# Substitutions in a nanobody against a metal-sulfur cluster assembly factor

An asparagine on a β-strand sat at the centre of the site, touched by both CDR1 and CDR3 of the starting nanobody. It belonged to the target, a metal-sulfur cluster assembly factor from an Opitutaceae bacterium. All structures and binding outcomes here were predicted, and none was measured.

Target sequence: MNDDSVPQPVPTPELILRALHRLIDPEVGVNVVDLGMIADVNVNAEGVATICIAPTSAGCPMQDVLADGARALVGNLHGITSVEVHFIYSPPWTPDRITPAGREALNHPR

Starting nanobody: QVQLVESGGGLVQPGRSLRLSCAASGYTVGFSRSAWYRQAPGKQRELVASISRGGSTDYADSVKGRFTISRDNGKNTVYLQMNSLKPEDTAVYYCNVMRDVYWGQGTQVTVSS

Folding the sequences together gives this model.
């Protein structure tokens, strides 16, 4: 039996985060999850995903690019009907939020 | 389209208890952190209690031991049990989710003899 025979109404927050690993911060060249920029993720029963992004710097002009990328990646997940992206500044992003994989990527640039 | 509706506020005498409820729609309570804030007249809004996705709780020093945050994922509702109420607890209490993005309209709690 394959997944097409079992209803999959909404993805979990974990699946949404996995999709967001494909979103690269264009100023840093590392994905937003490993940079610790994803502050919160929620999805409701209707498939509306809400994503809170803590930008690494206030006033970054790349926020629209990040929001559009998040909407595209998460919006392609089965069961998602729309994606809301919010930029938050409290608590602010700090370098302590960078994951070990993010630190590895920063230390070995291409 | 996220809606948070607080209820359970009222006027009570010192030493009594109240239980606040925050019914959520458009948002899945069990997937994220939820919080209660309060704002007394002339004061800044302050965090009262929070509960993480994993169930870890945190409290303001002024309410530790008296207040308990909890949730019921089946009812998609967050609660604040407030015991041993004091006049200093008088405030509008707000439910909050998704960091600072979504807020309820608030419910008034007044502790007075």
């Amino acid at each position: 039996m394959n997944d097409d025979s079992v209803p999959q109404p909404v993805p979990t927050p974990e699946l949404i985060l996995r999709a967001l690993h494909r979103l690269i911060d264009p100023e840093v060249g590392v994905n937003v999850v490993d940079l610790g920029m994803i502050a919160d993720v929620n999805v409701n029963a209707e498939g509306v995903a809400t994503i809170c992004i803590a930008p690494t710097s206030a006033g970054c002009p790349m926020q629209d690019v990040l929001a559009d990328g998040a909407r595209a990646l998460v919006g392609n997940l089965h069961g998602i009907t729309s994606v809301e992206v919010h930029f938050i500044y409290s608590p602010p992003w700090t370098p302590d939020r960078i994951t070990p994989a993010g630190r590895e990527a920063l230390n070995h640039p291409r | 389209q996220v809606q948070l509706v607080e209820s359970g506020g009222g006027l009570v005498q010192p030493g009594r208890s109240l239980r606040l409820s925050c019914a959520a729609s458009g948002y899945t309570v069990g997937f994220s952190r939820s919080a209660w804030y309060r704002q007394a007249p002339g004061k800044q809004r302050e965090l009262v209690a929070s509960i993480s996705r994993g169930g870890s709780t945190d409290y303001a020093d002024s309410v530790k031991g008296r207040f308990t945050i909890s949730r019921d994922n089946g009812k998609n509702t967050v609660y604040l049990q407030m015991n041993s109420l004091k006049p200093e607890d008088t405030a509008v209490y707000y439910c909050n989710v998704m960091r600072d993005v979504y807020w309820g309209q608030g419910t008034q709690v007044t502790v007075s003899s």

Numbering is sequential along each chain and follows no antibody scheme.

## Trial 1: p.Phe31Tyr

Binder Phe31, in CDR1, rested against target Pro13 and Val43. Predicted affinity after p.Phe31Tyr stood level with that of the running best, so Phe31 stayed. Tyrosine kept both contacts, although binder Met98 lost touch with target Val41. The added hydroxyl apparently offered little.

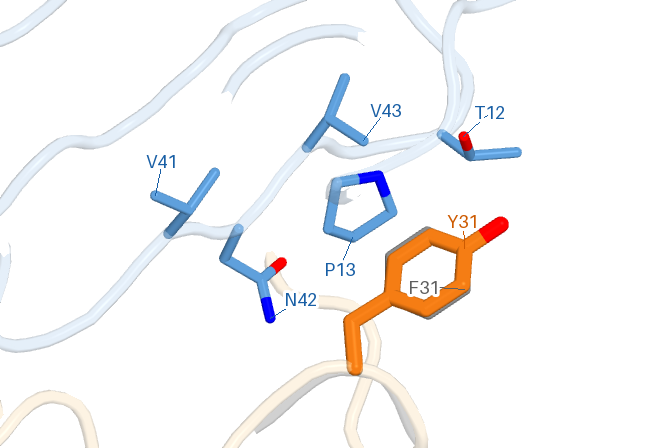
Binder p.Phe31Tyr, with the old side chain gray, the new one orange, and target residues including Pro13 and Val43 blue. Here and below, any dashes link polar atoms that lie close in one sampled model; the text follows the consensus of the predictions, so the two can differ.

## Trial 2: p.Phe31Glu

Glutamate replaced the same ring beside target Pro13 and Val43. With p.Phe31Glu, the nanobody ended up binding far worse in the prediction. No reliable pose emerged, probably because a carboxylate is costly to bury against nonpolar side chains.

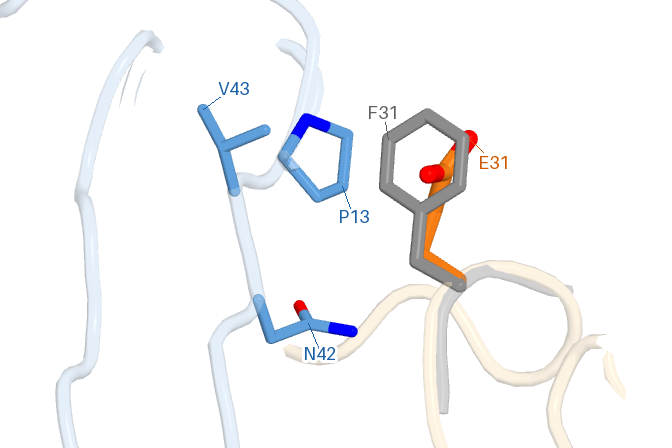
Binder p.Phe31Glu with target Pro13, Asn42 and Val43.

## Trial 3: p.Val101Leu

Binder Val101, in CDR3, leaned on target His86. Put simply, p.Val101Leu made the modelled binder stick more tightly, and it was carried forward. Leucine still met His86, while binder Tyr102 lost its hydrogen bond to target Glu84. The longer hydrophobic side chain may have fitted the strand surface more closely.

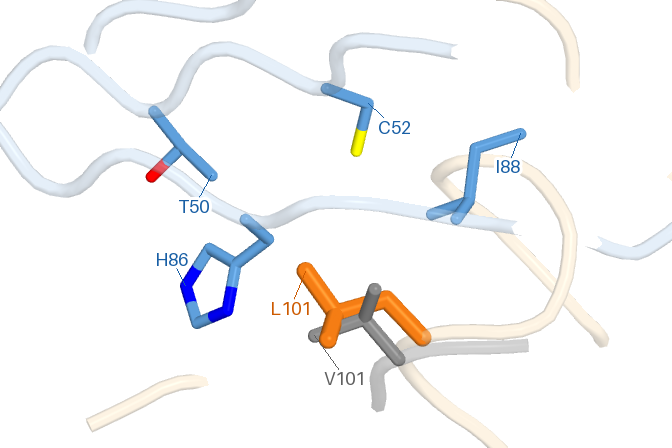
Binder p.Val101Leu with target Cys52, His86 and Ile88.

## Trial 4: p.Phe31Asp

Aspartate took the place of the binder ring that lay on target Pro13 and Val43. In summary, p.Phe31Asp was a large predicted setback. The nanobody shifted, and Asp31 formed a salt bridge with target Arg103, while CDR1 lost hydrogen bonds to target Asp40, Val41 and Asn44. The new ion pair seemed poor compensation for those bonds along the strand.

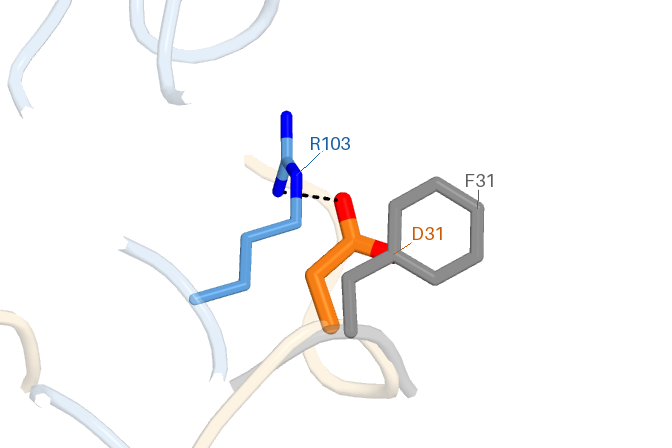
Binder p.Phe31Asp with target Arg103, the earlier binder overlaid on the variant's pose.

## Trial 5: p.Asp100Glu

Binder Asp100, in CDR3, only grazed target Ile88 and Ser90. Set against the running best, p.Asp100Glu was a stronger predicted binder and was kept. Glutamate lay against Ile88 and hydrogen-bonded to the backbone of target Tyr89 and Ser90. Its extra methylene probably brought the same charge within reach of that loop.

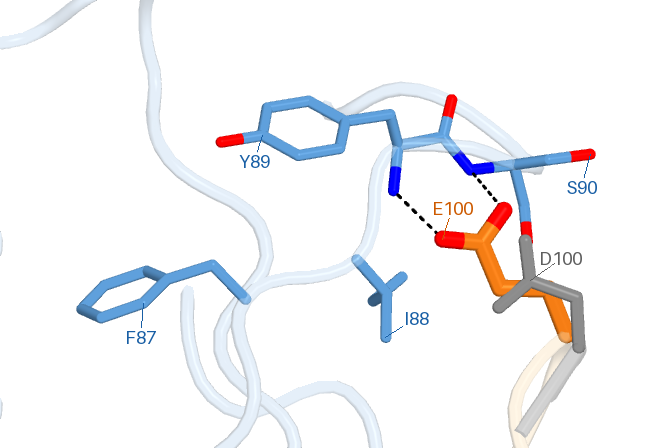
Binder p.Asp100Glu with target Ile88, Tyr89 and Ser90.

## Trial 6: p.Met98Phe

Binder Met98, in CDR3, nestled among target Asp40, Val41, Asn42, Thr50 and Cys52. Computed affinity after p.Met98Phe fell far below that of the running best. The variant could not be placed with confidence. A rigid ring may have been too bulky for a space that suited flexible methionine.

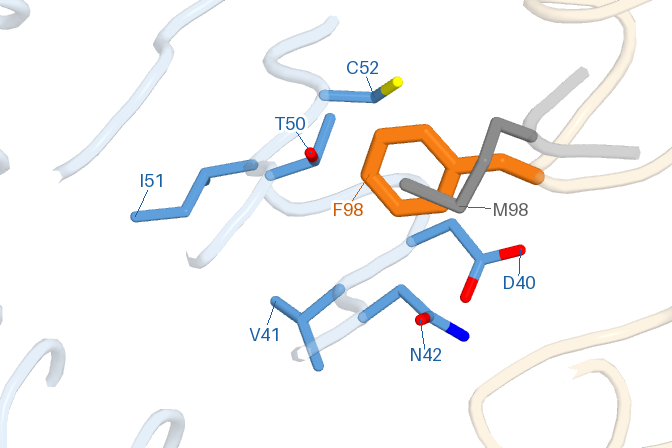
Binder p.Met98Phe overlaid on the earlier pose, with target Asp40, Asn42, Thr50 and Cys52.

## Trial 7: p.Met98Val

Valine replaced the same methionine, which spanned the target strands carrying Asn42 and Cys52. As for p.Met98Val, the modelled nanobody ended up binding far worse. Again there was no dependable pose. Short, branched valine probably could not reach across, and together with phenylalanine it suggested that shape mattered beyond hydrophobicity.

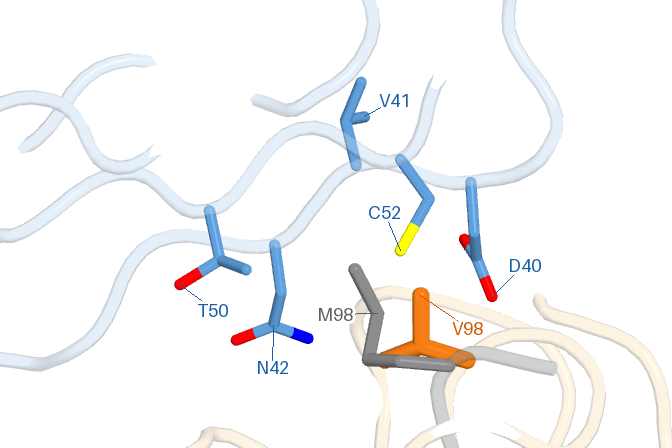
Binder p.Met98Val overlaid on the earlier pose, with target Asp40, Asn42, Thr50 and Cys52.

## Trial 8: p.Gly26Tyr

Binder Gly26, in CDR1, hydrogen-bonded through its backbone to target Asn44. In short, p.Gly26Tyr was predicted to make the binder stick far less tightly. Its placement became uncertain. The loop may have needed glycine's backbone freedom, or simply lacked room for a ring.

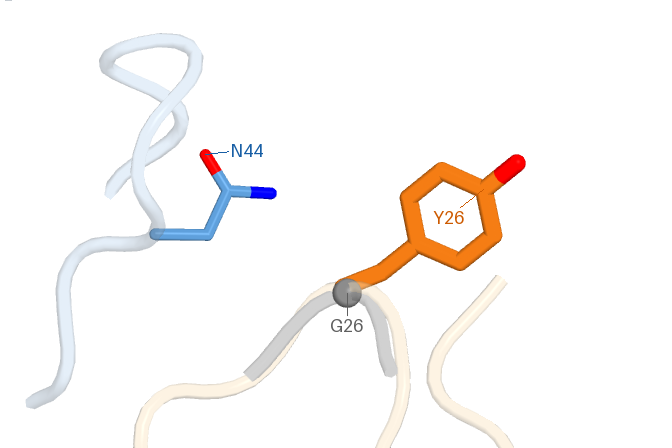
Binder p.Gly26Tyr overlaid on the earlier pose, with target Asn44.

## Trial 9: p.Ser32Asn

Binder Ser32, in CDR1, hydrogen-bonded to target Asp40 and Asn42 and to the backbone of Val41. The computed verdict on p.Ser32Asn was a major setback. No convincing complex formed. Although asparagine is also polar, its larger amide probably could not reproduce the geometry of the small hydroxyl.

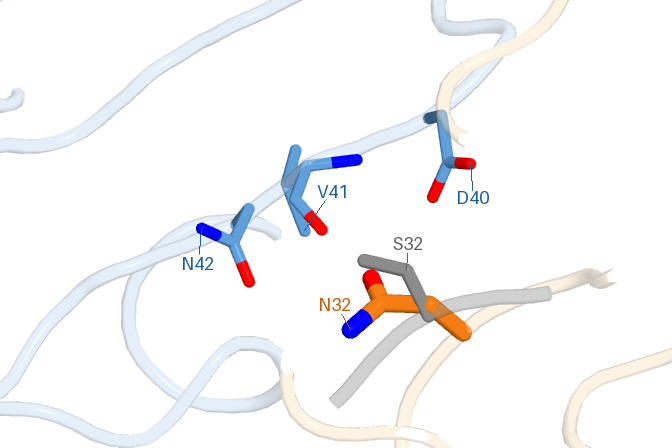
Binder p.Ser32Asn with target Asp40, Val41 and Asn42.

## Trial 10: p.Thr28Ala

Binder Thr28, in CDR1, hydrogen-bonded through its backbone to target Asn42 and through its hydroxyl to the backbone of target Val43. The p.Thr28Ala variant was a far weaker predicted binder than the running best. Its pose was unresolved. Losing the hydroxyl likely removed an anchor that held the loop along the strand.

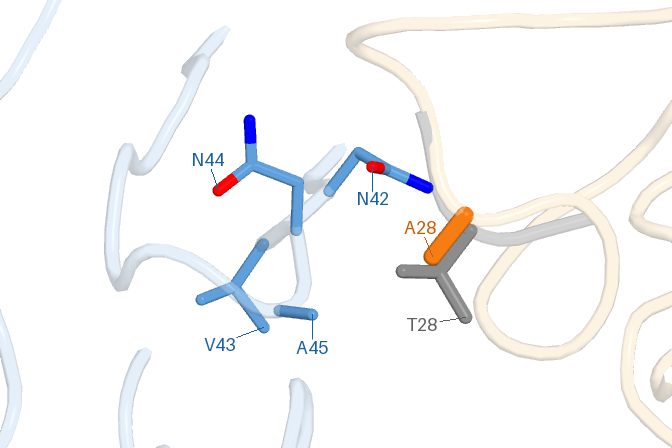
Binder p.Thr28Ala with target Asn42, Val43 and Asn44.

## Trial 11: p.Phe31Leu

Leucine replaced the binder's aromatic contact with target Pro13 and Val43. Expected affinity after p.Phe31Leu stood below that of the running best. Leucine touched the same residues, and binder Leu101 gained contact with target Ile88, so the contacts alone did not explain the decline. A flat ring may have covered the patch better.

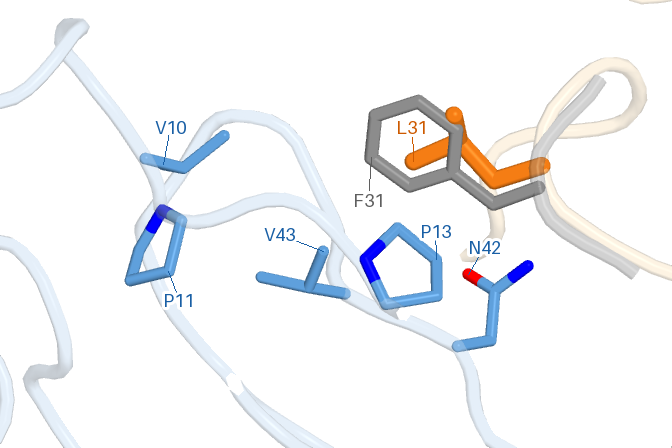
Binder p.Phe31Leu with target Pro13, Asn42 and Val43.

## Trial 12: p.Ser32Lys

Lysine replaced the binder serine bonded to target Asp40, Val41 and Asn42. With p.Ser32Lys, predicted binding ended up far worse. No trustworthy pose appeared. Lysine could in principle pair with Asp40, but it was probably too long for so close an approach.

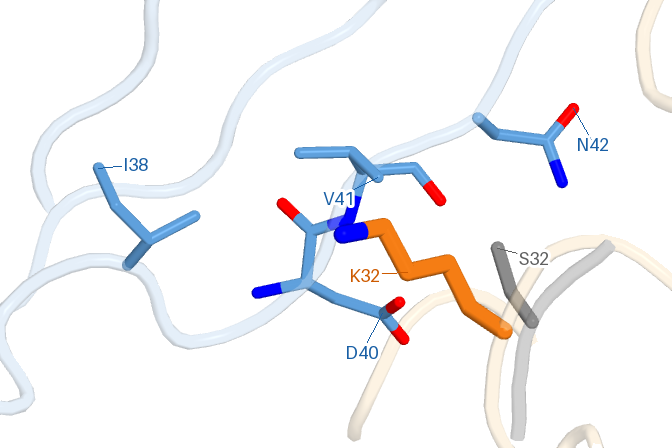
Binder p.Ser32Lys overlaid on the earlier pose, with target Asp40, Val41 and Asn42.

## Trial 13: p.Tyr27Leu

Binder Tyr27, in CDR1, lay against target Asn42. Put simply, p.Tyr27Leu tightened the binder's predicted hold, and it joined the running best. Leucine only brushed target Asn42 and Asn44, leaving the gain unexplained by direct contacts. An effect on loop shape was one possibility.

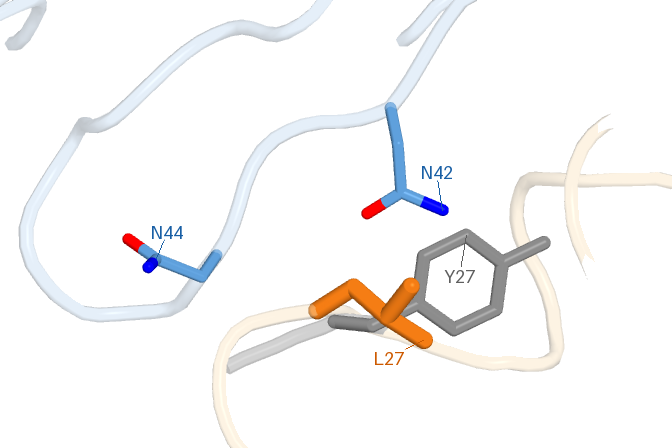
Binder p.Tyr27Leu with target Asn42 and Asn44.

## Trial 14: p.Leu27Ser

Serine replaced the new binder leucine, which had little contact with target Asn42 and Asn44. In summary, p.Leu27Ser was a predicted setback, and Leu27 stayed. Ser27 hydrogen-bonded to Asn42, while binder Ser32 came to rest against Asn42 and lost its bond to the backbone of target Val41. The new bond may have come at the cost of the loop's alignment.

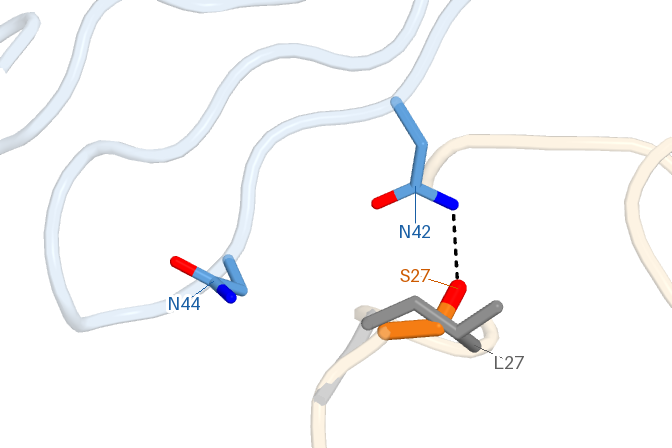
Binder p.Leu27Ser with target Asn42 and Asn44.

## Trial 15: p.Arg99Trp

In the running best, CDR3 residue Arg99 rested on target Ile88. Set against that design, p.Arg99Trp was a stronger modelled binder and was carried forward. Tryptophan spread over target Ala39, Asp40, Ile88 and Pro91 and hydrogen-bonded to the Ala39 backbone. Broader packing probably helped, as perhaps did removing a positive charge that had lain near target Arg97 in the starting complex.

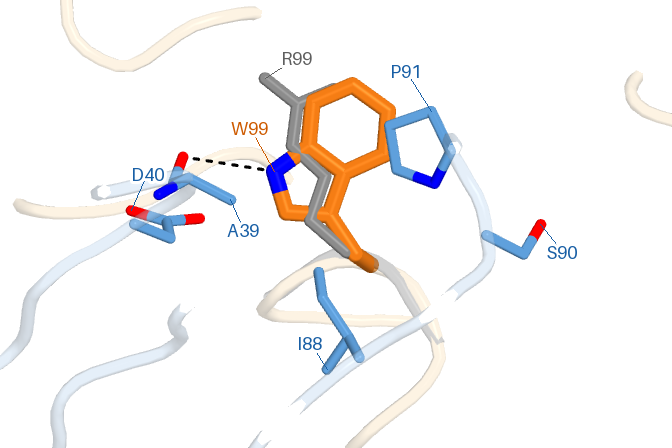
Binder p.Arg99Trp with target Ala39, Asp40, Ile88 and Pro91.

## Trial 16: p.Ser32His

Histidine replaced binder Ser32, still bonded to target Asp40, Val41 and Asn42. Predicted affinity after p.Ser32His lay far below that of the running best. Histidine touched and hydrogen-bonded to Asp40 and Asn42, but the Val41 bond was gone, and binder Gly26 and Thr28 lost their bonds to the strand. The ring seemed to prop CDR1 away from the target.

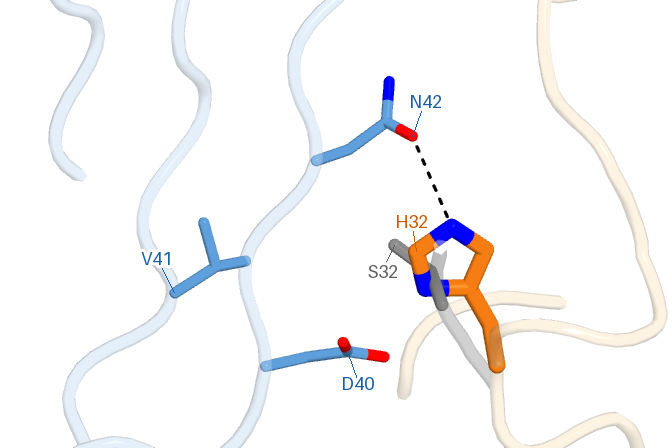
Binder p.Ser32His with target Asp40, Val41 and Asn42.

## Trial 17: p.Glu100Arg

Binder Glu100 touched target Ile88 and Ser90 and hydrogen-bonded to the backbone of Tyr89 and Ser90. As for p.Glu100Arg, the nanobody was computed to bind far worse, and Glu100 stayed. Arginine touched and hydrogen-bonded to Ser90 but lost the backbone bonds and the Ile88 contact. The loop's backbone amides probably called for an acceptor, which arginine's side chain could not supply.

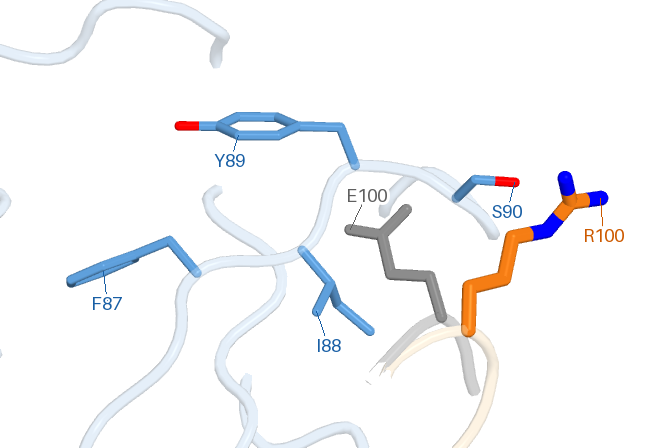
Binder p.Glu100Arg with target Ile88, Tyr89 and Ser90.

## The final design

The best design carried p.Tyr27Leu + p.Arg99Trp + p.Asp100Glu + p.Val101Leu. It was predicted to bind far better than the starting nanobody, and its interface was modelled with confidence.

Final nanobody: QVQLVESGGGLVQPGRSLRLSCAASGLTVGFSRSAWYRQAPGKQRELVASISRGGSTDYADSVKGRFTISRDNGKNTVYLQMNSLKPEDTAVYYCNVMWELYWGQGTQVTVSS

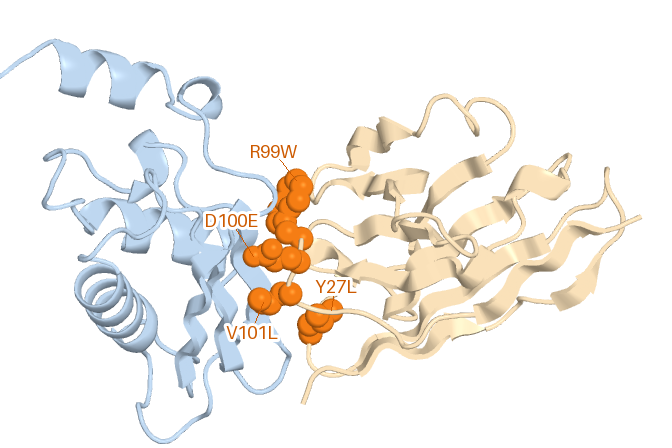
The final complex, with the target pale blue, the binder pale orange and the substituted side chains as orange spheres.

## What this target wants from a binder

The predictions favored a CDR1 lying close along the target strand from Asp40 to Asn44, held by binder Gly26 and the small hydroxyl side chains of Thr28 and Ser32. They preferred an aromatic ring at binder position 31, over target Pro13 and Val43. Leucine did best of the residues tried at position 27, despite scant contact. Binder Arg53 formed a salt bridge with target Glu14 but was never varied.

In CDR3, the predictions favored flexible methionine at 98, broad tryptophan at 99, an acceptor with glutamate's reach at 100, and leucine at 101 against target Cys52 and His86.

They argued against bulk at binder positions 26 and 32, serine at 27, loss of the hydroxyl at 28, acids or, less severely, leucine at 31, phenylalanine or valine at 98, and charge reversal at 100. New polar contacts did not improve predicted binding when CDR1 gave up existing hydrogen bonds to the strand.